# Side-chain substitutions in a minibinder against a Bacteroidales thioesterase domain

A phenylalanine at one end of a strand marks the binding site on the target, a thioesterase domain-containing protein from Bacteroidales. The starting design, a 78-residue minibinder, paired its third strand with that target strand, beside a helix. All structures and binding outcomes described here were computed rather than measured.

Target sequence: MEIKPETFKATLPVQIRFNDIDALGHINNNVYFSFFDLGKTNYFEVIKPASVSWIEGMIVLAHIDVDFFSPIYYKEKIVVDTKITKLGDKSGVFLQQIRSVKNDEVKCRCESVFVTYDADTQSSMRIPDVWRSVISKYEGVEL

Starting design: GRLTYSDIERLAADKVRREYPDIPYDEMEIFIQPAGVSRDGRRRTFFVTVNLYLYDRRGLVLRAVELYLFPFVDDDDQ

This is the structural model for those sequences.
């Protein structure tokens, strides 16, 4: 299987715990989702300027789509790579992967669609201009 | 009518098959969470999450898709 190369700027080391693995020594599927969530949280912390406040609950996920290429074993040193590849009017796309540090092997790749959400009106909202600017500047492309 | 959790599960599966016919899967897993009830108690809202898993010959996951169905509404008006 040929895995398309992707370049990422945001990288987060994550720790595999004994209870994260099944009887065969493979990471449980739900643990992958947790790692991707940590990557998203880290992404926003890395890119936010000091003058910008992120509002908790302002992003909701529409769906998450994970392709698994090889299992992750206990004691493997892994990172979560995260970037945003697309911004629409009210939505965007994260591209993420879990990568083994030792050999740069991509273990799985995840695409998730998010929607910006206004909790006060309980409806989707346009991505704020400051967010669009910060994300596009970080990624080095106009999104 | 008043929907049972079994009814909601069936309706959610039908909705996913209709709206996402191109997602291959071997296993569908459905989670139903009560999300709210109207002031008069006649309208119930549920968050429904549907997971679709595709496995290889060894039983290892090849692909997982998680879908969020917002909001699933049961209206007791009928």
């Amino acid at each position: 299987m040929e895995i398309k190369p992707e370049t990422f700027k945001a990288t987060l080391p994550v720790q595999i715990r004994f209870n994260d693995i099944d009887a065969l020594g493979h990471i449980n599927n739900n643990v992958y989702f947790s790692f991707f969530d940590l990557g998203k949280t880290n992404y926003f912390e890395v890119i936010k300027p000091a003058s910008v406040s992120w509002i908790e609950g302002m992003i909701v996920l529409a769906h998450i789509d994970v392709d698994f290429f090889s299992p992750i074993y206990y004691k493997e040193k892994i990172v979560v790579d995260t970037k945003i590849t697309k911004l629409g009017d009210k939505s965007g796309v994260f591209l993420q992967q879990i990568r083994s540090v030792k050999n740069d092997e991509v273990k799985c790749r995840c695409e998730s669609v998010f929607v910006t959400y206004d909790a006060d009106t309980q409806s989707s909202m346009r991505i704020p201009d400051v967010w669009r600017s910060v994300i596009s500047k970080y990624e080095g492309v106009e999104l | 009518g008043r929907l049972t959790y079994s009814d909601i599960e069936r309706l959610a599966a039908d909705k996913v098959r209709r709206e996402y016919p191109d997602i291959p899967y071997d296993e569908m897993e459905i989670f139903i969470q009560p999300a709210g009830v109207s002031r008069d108690g006649r309208r119930r809202t549920f968050f429904v999450t549907v997971n679709l898993y595709l496995y290889d010959r060894r039983g290892l996951v090849l692909r997982a898709v998680e879908l969020y169905l917002f909001p699933f509404v049961d209206d007791d008006d009928q």

Binder L62, A64, E66 and Y68 made backbone hydrogen bonds with target F68, V66, I64 and A62, respectively. Each trial modified the current lead, the best design up to that point.

## Trial 1: V61L

Binder V61, in the loop before the third strand, rested against target N29 and F68. The V61L variant had higher predicted affinity than the starting design and became the current lead. Leucine kept both contacts, and binder Y55 gained a hydrogen bond to target N29. The longer side chain probably filled the space between helix and strand more fully.

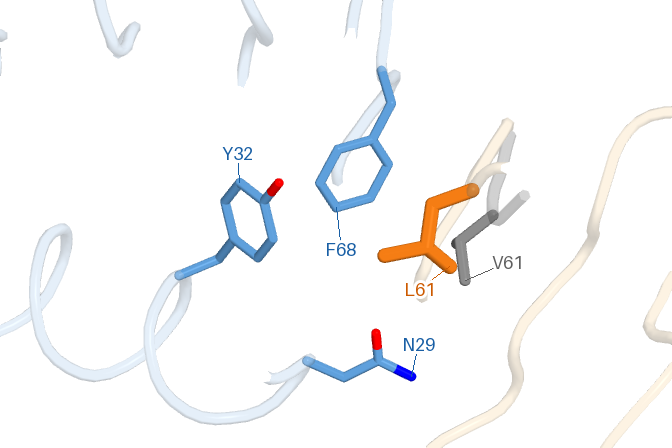
V61L near target N29, Y32 and F68, with the old side chain in gray, the new one in orange and target residues in blue. Each close-up shows one of several predicted models, with close polar atoms joined by dashes; the text counts only contacts that most of the models share.

## Trial 2: R63F + V65N

Binder R63 formed a salt bridge with target D65, which binder V65 also touched. With R63F + V65N, the binder was predicted to bind far worse, and the pair was dropped. No reliable binding mode emerged. Loss of the charge pair may have contributed, but the two effects could not be separated.

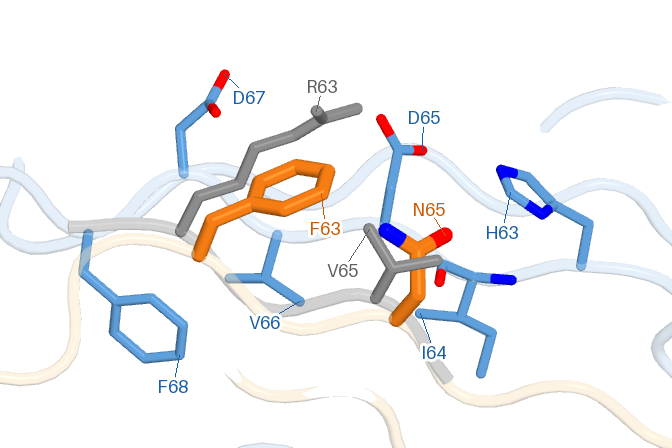
R63F + V65N beside target residues H63 through F68.

## Trial 3: Y53V

Binder Y53, on the second strand, lay against N29 of the target helix. The computed outcome of Y53V was a loss of binding, so tyrosine stayed. Valine scarcely reached that asparagine, and the hydrogen bond from binder Y55 disappeared. The large ring probably both covered the helix and helped position its neighbor.

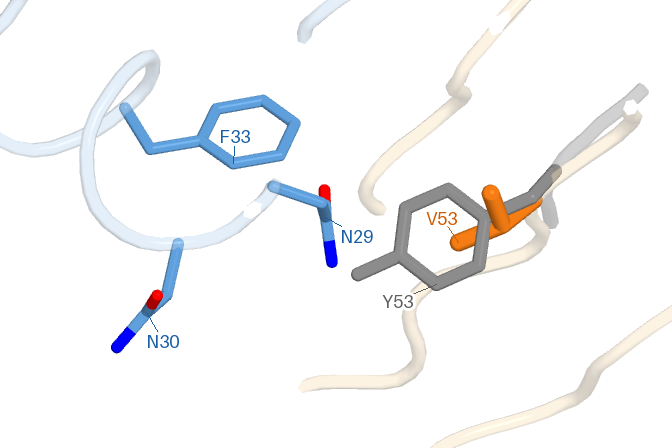
Y53V with target N29, N30 and F33.

## Trial 4: Y55F

Binder Y55, also on the second strand, was hydrogen-bonded to target N29. Predicted affinity for Y55F was lower than for the current lead, which was retained. Phenylalanine only grazed the asparagine. Because it differs from tyrosine only in lacking the hydroxyl, the hydrogen bond was probably useful.

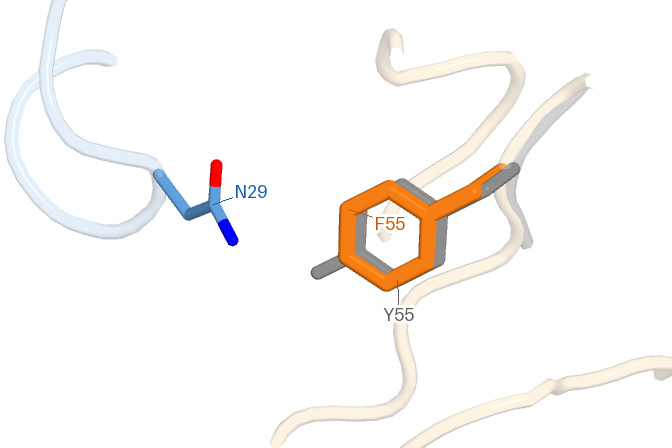
Y55F beside target N29.

## Trial 5: E29V + Y53F

Binder E29, on the first strand, made marginal contact with target N30, while binder Y53 leaned on target N29. Once E29V + Y53F was introduced, modelled binding was much worse, and neither substitution was kept. The variant could not be placed on the target with confidence. Both changes removed polar groups near the helix, and either could have been responsible.

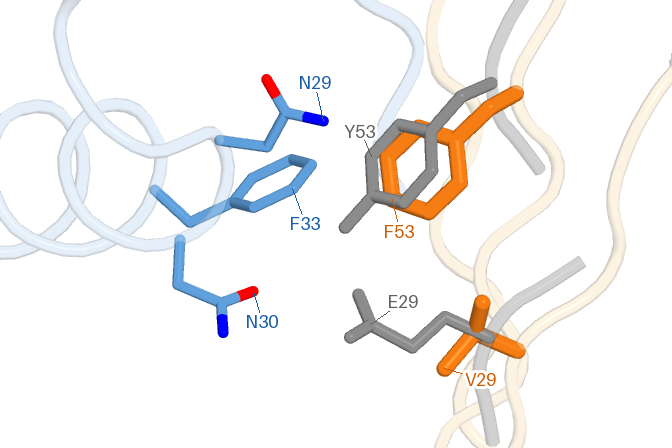
E29V + Y53F with target N29, N30 and F33.

## Trial 6: E29M

Here binder E29, which only brushed target N30, was replaced alone. The predicted result of E29M was a large loss of binding, and glutamate was retained. Again the model found no dependable arrangement. So slight a contact did not explain the loss, although both variants with a nonpolar residue here fared badly.

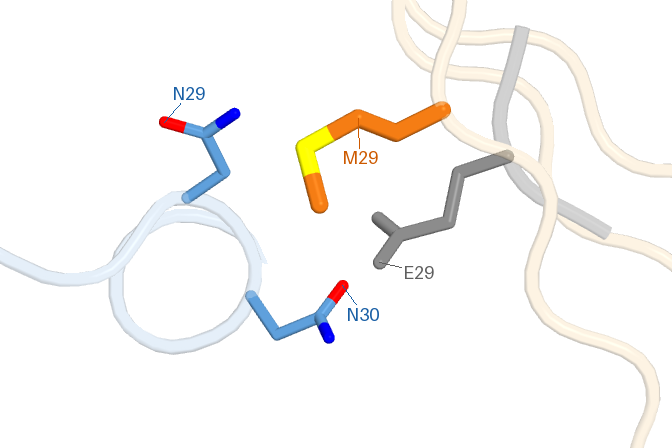
E29M, laid onto the earlier design's pose, near target N29 and N30.

## Trial 7: E66D

Binder E66 lay against target F33 and shared a backbone hydrogen bond with target I64. The E66D variant had far lower predicted affinity than the current lead and was discarded. Its position on the target was uncertain. Aspartate suits strands poorly and holds its charge close to the backbone, which may have disturbed pairing beside these hydrophobic residues.

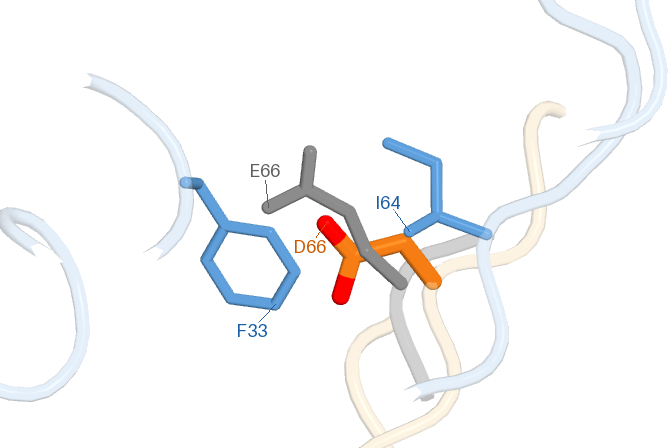
E66D with target F33 and I64.

## Trial 8: L67R

Binder L67, on the third strand, contacted target H63. With L67R, the binder was predicted to bind better, and this variant became the current lead. Arginine kept that contact and added a salt bridge to target D65 and a hydrogen bond to the backbone of target I64.

Elsewhere, binder Y20 gained a hydrogen bond to target H63, and binder R63 a salt bridge to target D67, while binder Y68 lost contact with target H63 and I64. A long, positive side chain probably suited this acidic face of the target strand.

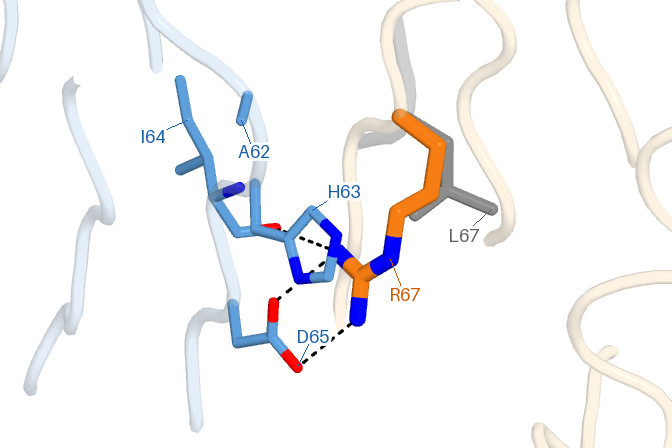
L67R beside target A62, H63, I64 and D65.

## Trial 9: V65N + Y68V

Binder V65 touched target D65. Binder Y68 rested on target L61 and A62, pairing with the backbone of the latter. The computed outcome of V65N + Y68V was a gain in binding, and both were carried forward.

Asparagine hydrogen-bonded to target D65, valine preserved the tyrosine's contacts, and binder F47 now reached target V60. Binder R63 lost its salt bridge to target D65, and binder R67 its bond to the target I64 backbone. A polar partner for the aspartate or a compact, strand-favoring valine could each have helped; neither was tested alone.

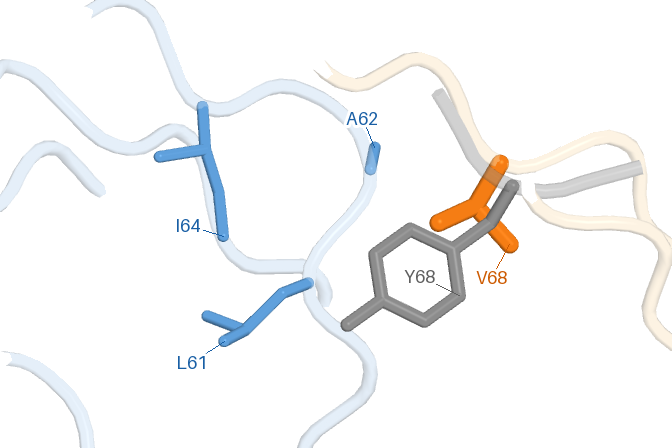
Y68V with target L61, A62 and I64.

## Trial 10: L62V + R63Y

Binder L62 paired with the backbone of target F68, and binder R63 formed a salt bridge with target D67. Predicted affinity for L62V + R63Y fell below that of the current lead, so the pair was set aside.

Valine kept the backbone bond, while tyrosine hydrogen-bonded to target D65 and touched target V66. Binder A64 gained contact with target F33, but binder Y20 parted from target H63 and binder L60 from target H26. The new contacts apparently did not offset these losses and that of the salt bridge.

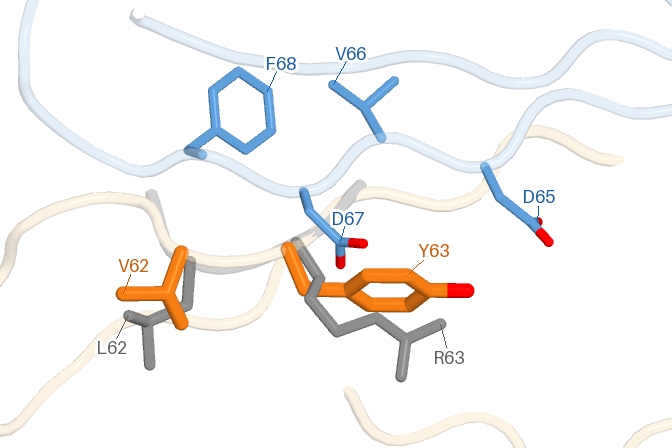
L62V + R63Y beside target D65, V66, D67 and F68.

## Trial 11: R63I + A64E

Binder R63 was paired with target D67, while binder A64 sat against target F68 and bonded to the backbone of target V66. With R63I + A64E, binding was expected to be far worse, and the current lead stood. No credible complex was obtained. Removing a positive charge and adding a negative one near an acidic strand may have been costly, as may crowding against the phenylalanine.

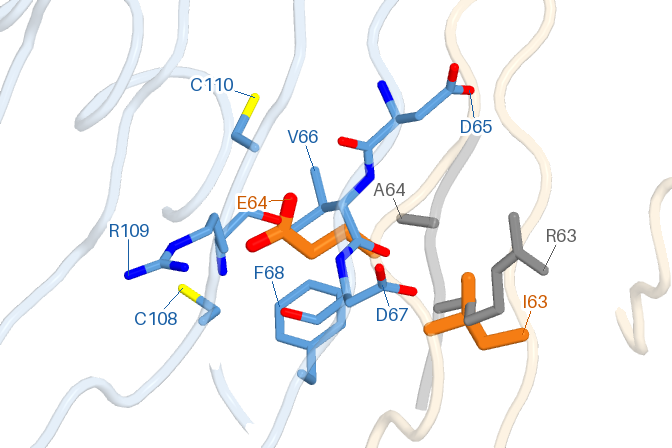
R63I + A64E, laid onto the earlier design's pose, with target D65 through F68 and C108 through C110.

## Trial 12: A64S

The methyl group of binder A64 met the ring of target F68. The predicted effect of A64S was a loss of binding, so alanine remained. Serine preserved the backbone bond to target V66 but lost the ring contact, and binder Y53 no longer rested on target N29. A hydroxyl was probably ill suited to this nonpolar spot.

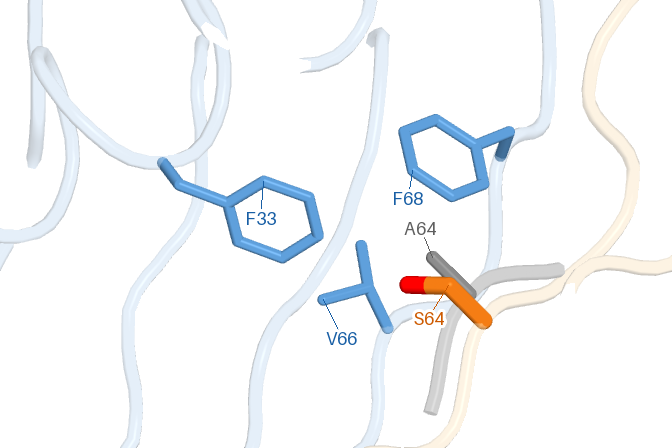
A64S with target F33, V66 and F68.

## Trial 13: R67H

Binder R67 lay along target H63 and formed a salt bridge with target D65. The R67H variant had lower predicted affinity than the current lead and was not kept. Histidine made only glancing contact with target A62 and H63. Binder Y20 also lost target H63, and binder F47 lost target V60. Shorter and mostly neutral, histidine probably could not replace arginine's reach or charge.

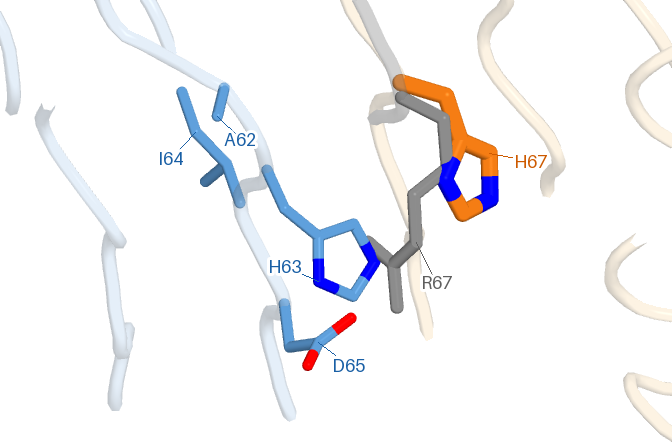
R67H beside target A62, H63, I64 and D65.

## Trial 14: E66A

Binder E66 now contacted target F33 and I64, still pairing with the latter's backbone. With E66A, the binder was predicted to bind better, giving a new current lead. The contacts were unchanged and so did not explain the gain. Taken with E66D, the result suggested that this hydrophobic patch preferred an uncharged neighbor.

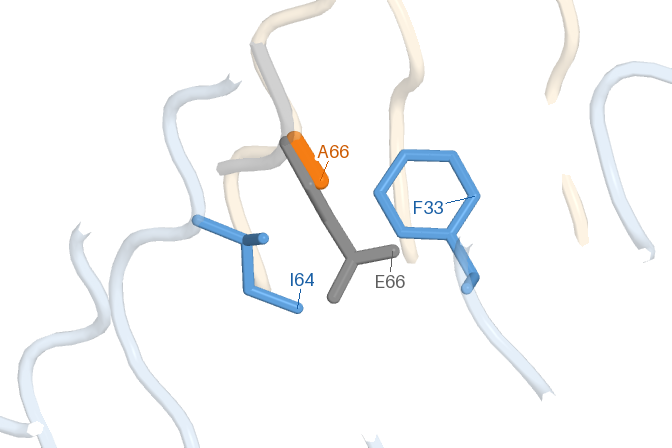
E66A with target F33 and I64.

## Trial 15: A64V

Binder A64 still adjoined target F68 and bonded to the backbone of target V66. The computed outcome of A64V was a large loss of binding, and it was rejected. The model gave no trustworthy placement. Although nonpolar, branched valine was probably too bulky, which together with A64S suggested a tight, hydrophobic space.

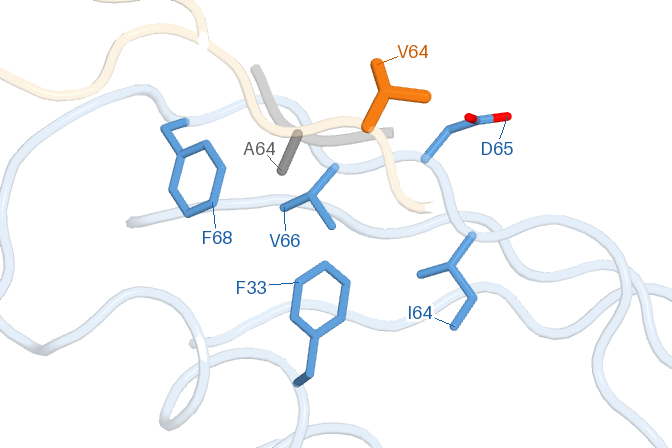
A64V, laid onto the earlier design's pose, with target F33, I64, D65, V66 and F68.

## Trial 16: R67L

Binder R67 contacted target H63 and paired its charge with target D65. Predicted affinity for R67L, a return to the starting residue, was far lower than for the current lead, so arginine was kept.

Leucine still touched target H63 but could not form the salt bridge. Binder Y20 lost target H63, and binder N51 lost target F33. New links from binder R63 to target D65 and from binder N65 to target H63 apparently did not compensate. As in trials 8 and 13, the binder Y20 hydrogen bond was seen only alongside arginine, suggesting that it helped organize this region.

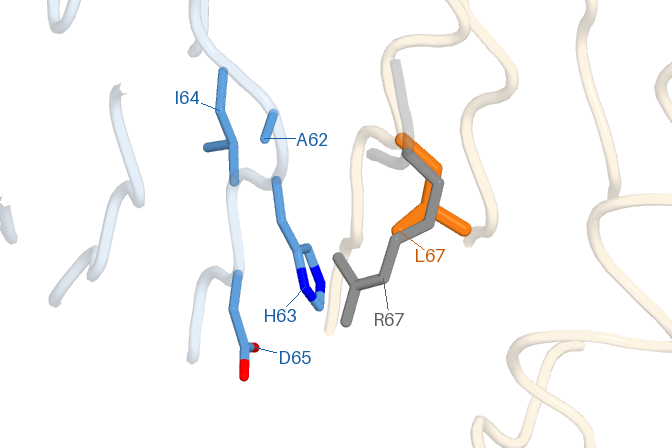
R67L beside target A62, H63, I64 and D65.

## Final design and requirements of the site

The best design came from trial 14 and carried V61L + V65N + E66A + R67 in place of L67 (L67R) + Y68V. It was predicted to bind far better than the starting design, with a confidently modelled interface.

Final design: GRLTYSDIERLAADKVRREYPDIPYDEMEIFIQPAGVSRDGRRRTFFVTVNLYLYDRRGLLLRANARVLFPFVDDDDQ

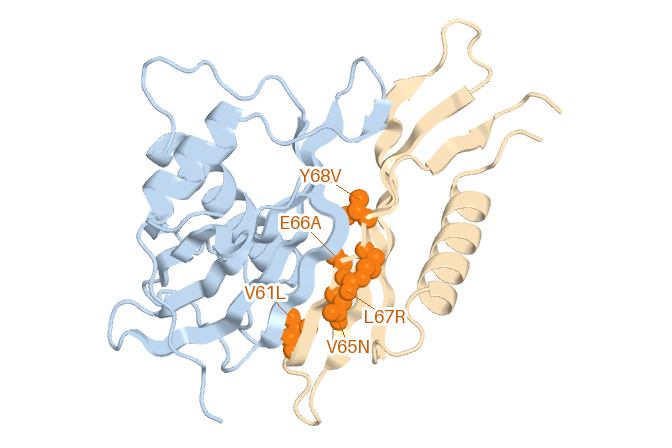
The final complex, with the target in pale blue, the binder in pale orange and side chains that differ from the start as orange spheres.

The predictions favored a strand paired with the target through binder positions 62, 64, 66 and 68. Toward target F33, I64 and F68, they favored alanine at binder positions 64 and 66, with leucine at 61 reaching target N29, Y32 and F68. On the polar face, they favored arginine at binder position 67 for target H63 and D65, accompanied by binder Y20. The best design also matched binder R63 to target D67 and binder N65 to target D65, and held valine at binder position 68, although these positions were only varied in pairs. At the target helix, tyrosines were preferred at binder positions 53 and 55, for bulk and for a hydrogen bond to target N29, respectively.

The predictions disfavored larger or polar residues at binder position 64, acidic residues at 66, and shorter, neutral residues at 67. Every variant that replaced binder R63 or E29 was also predicted to bind worse.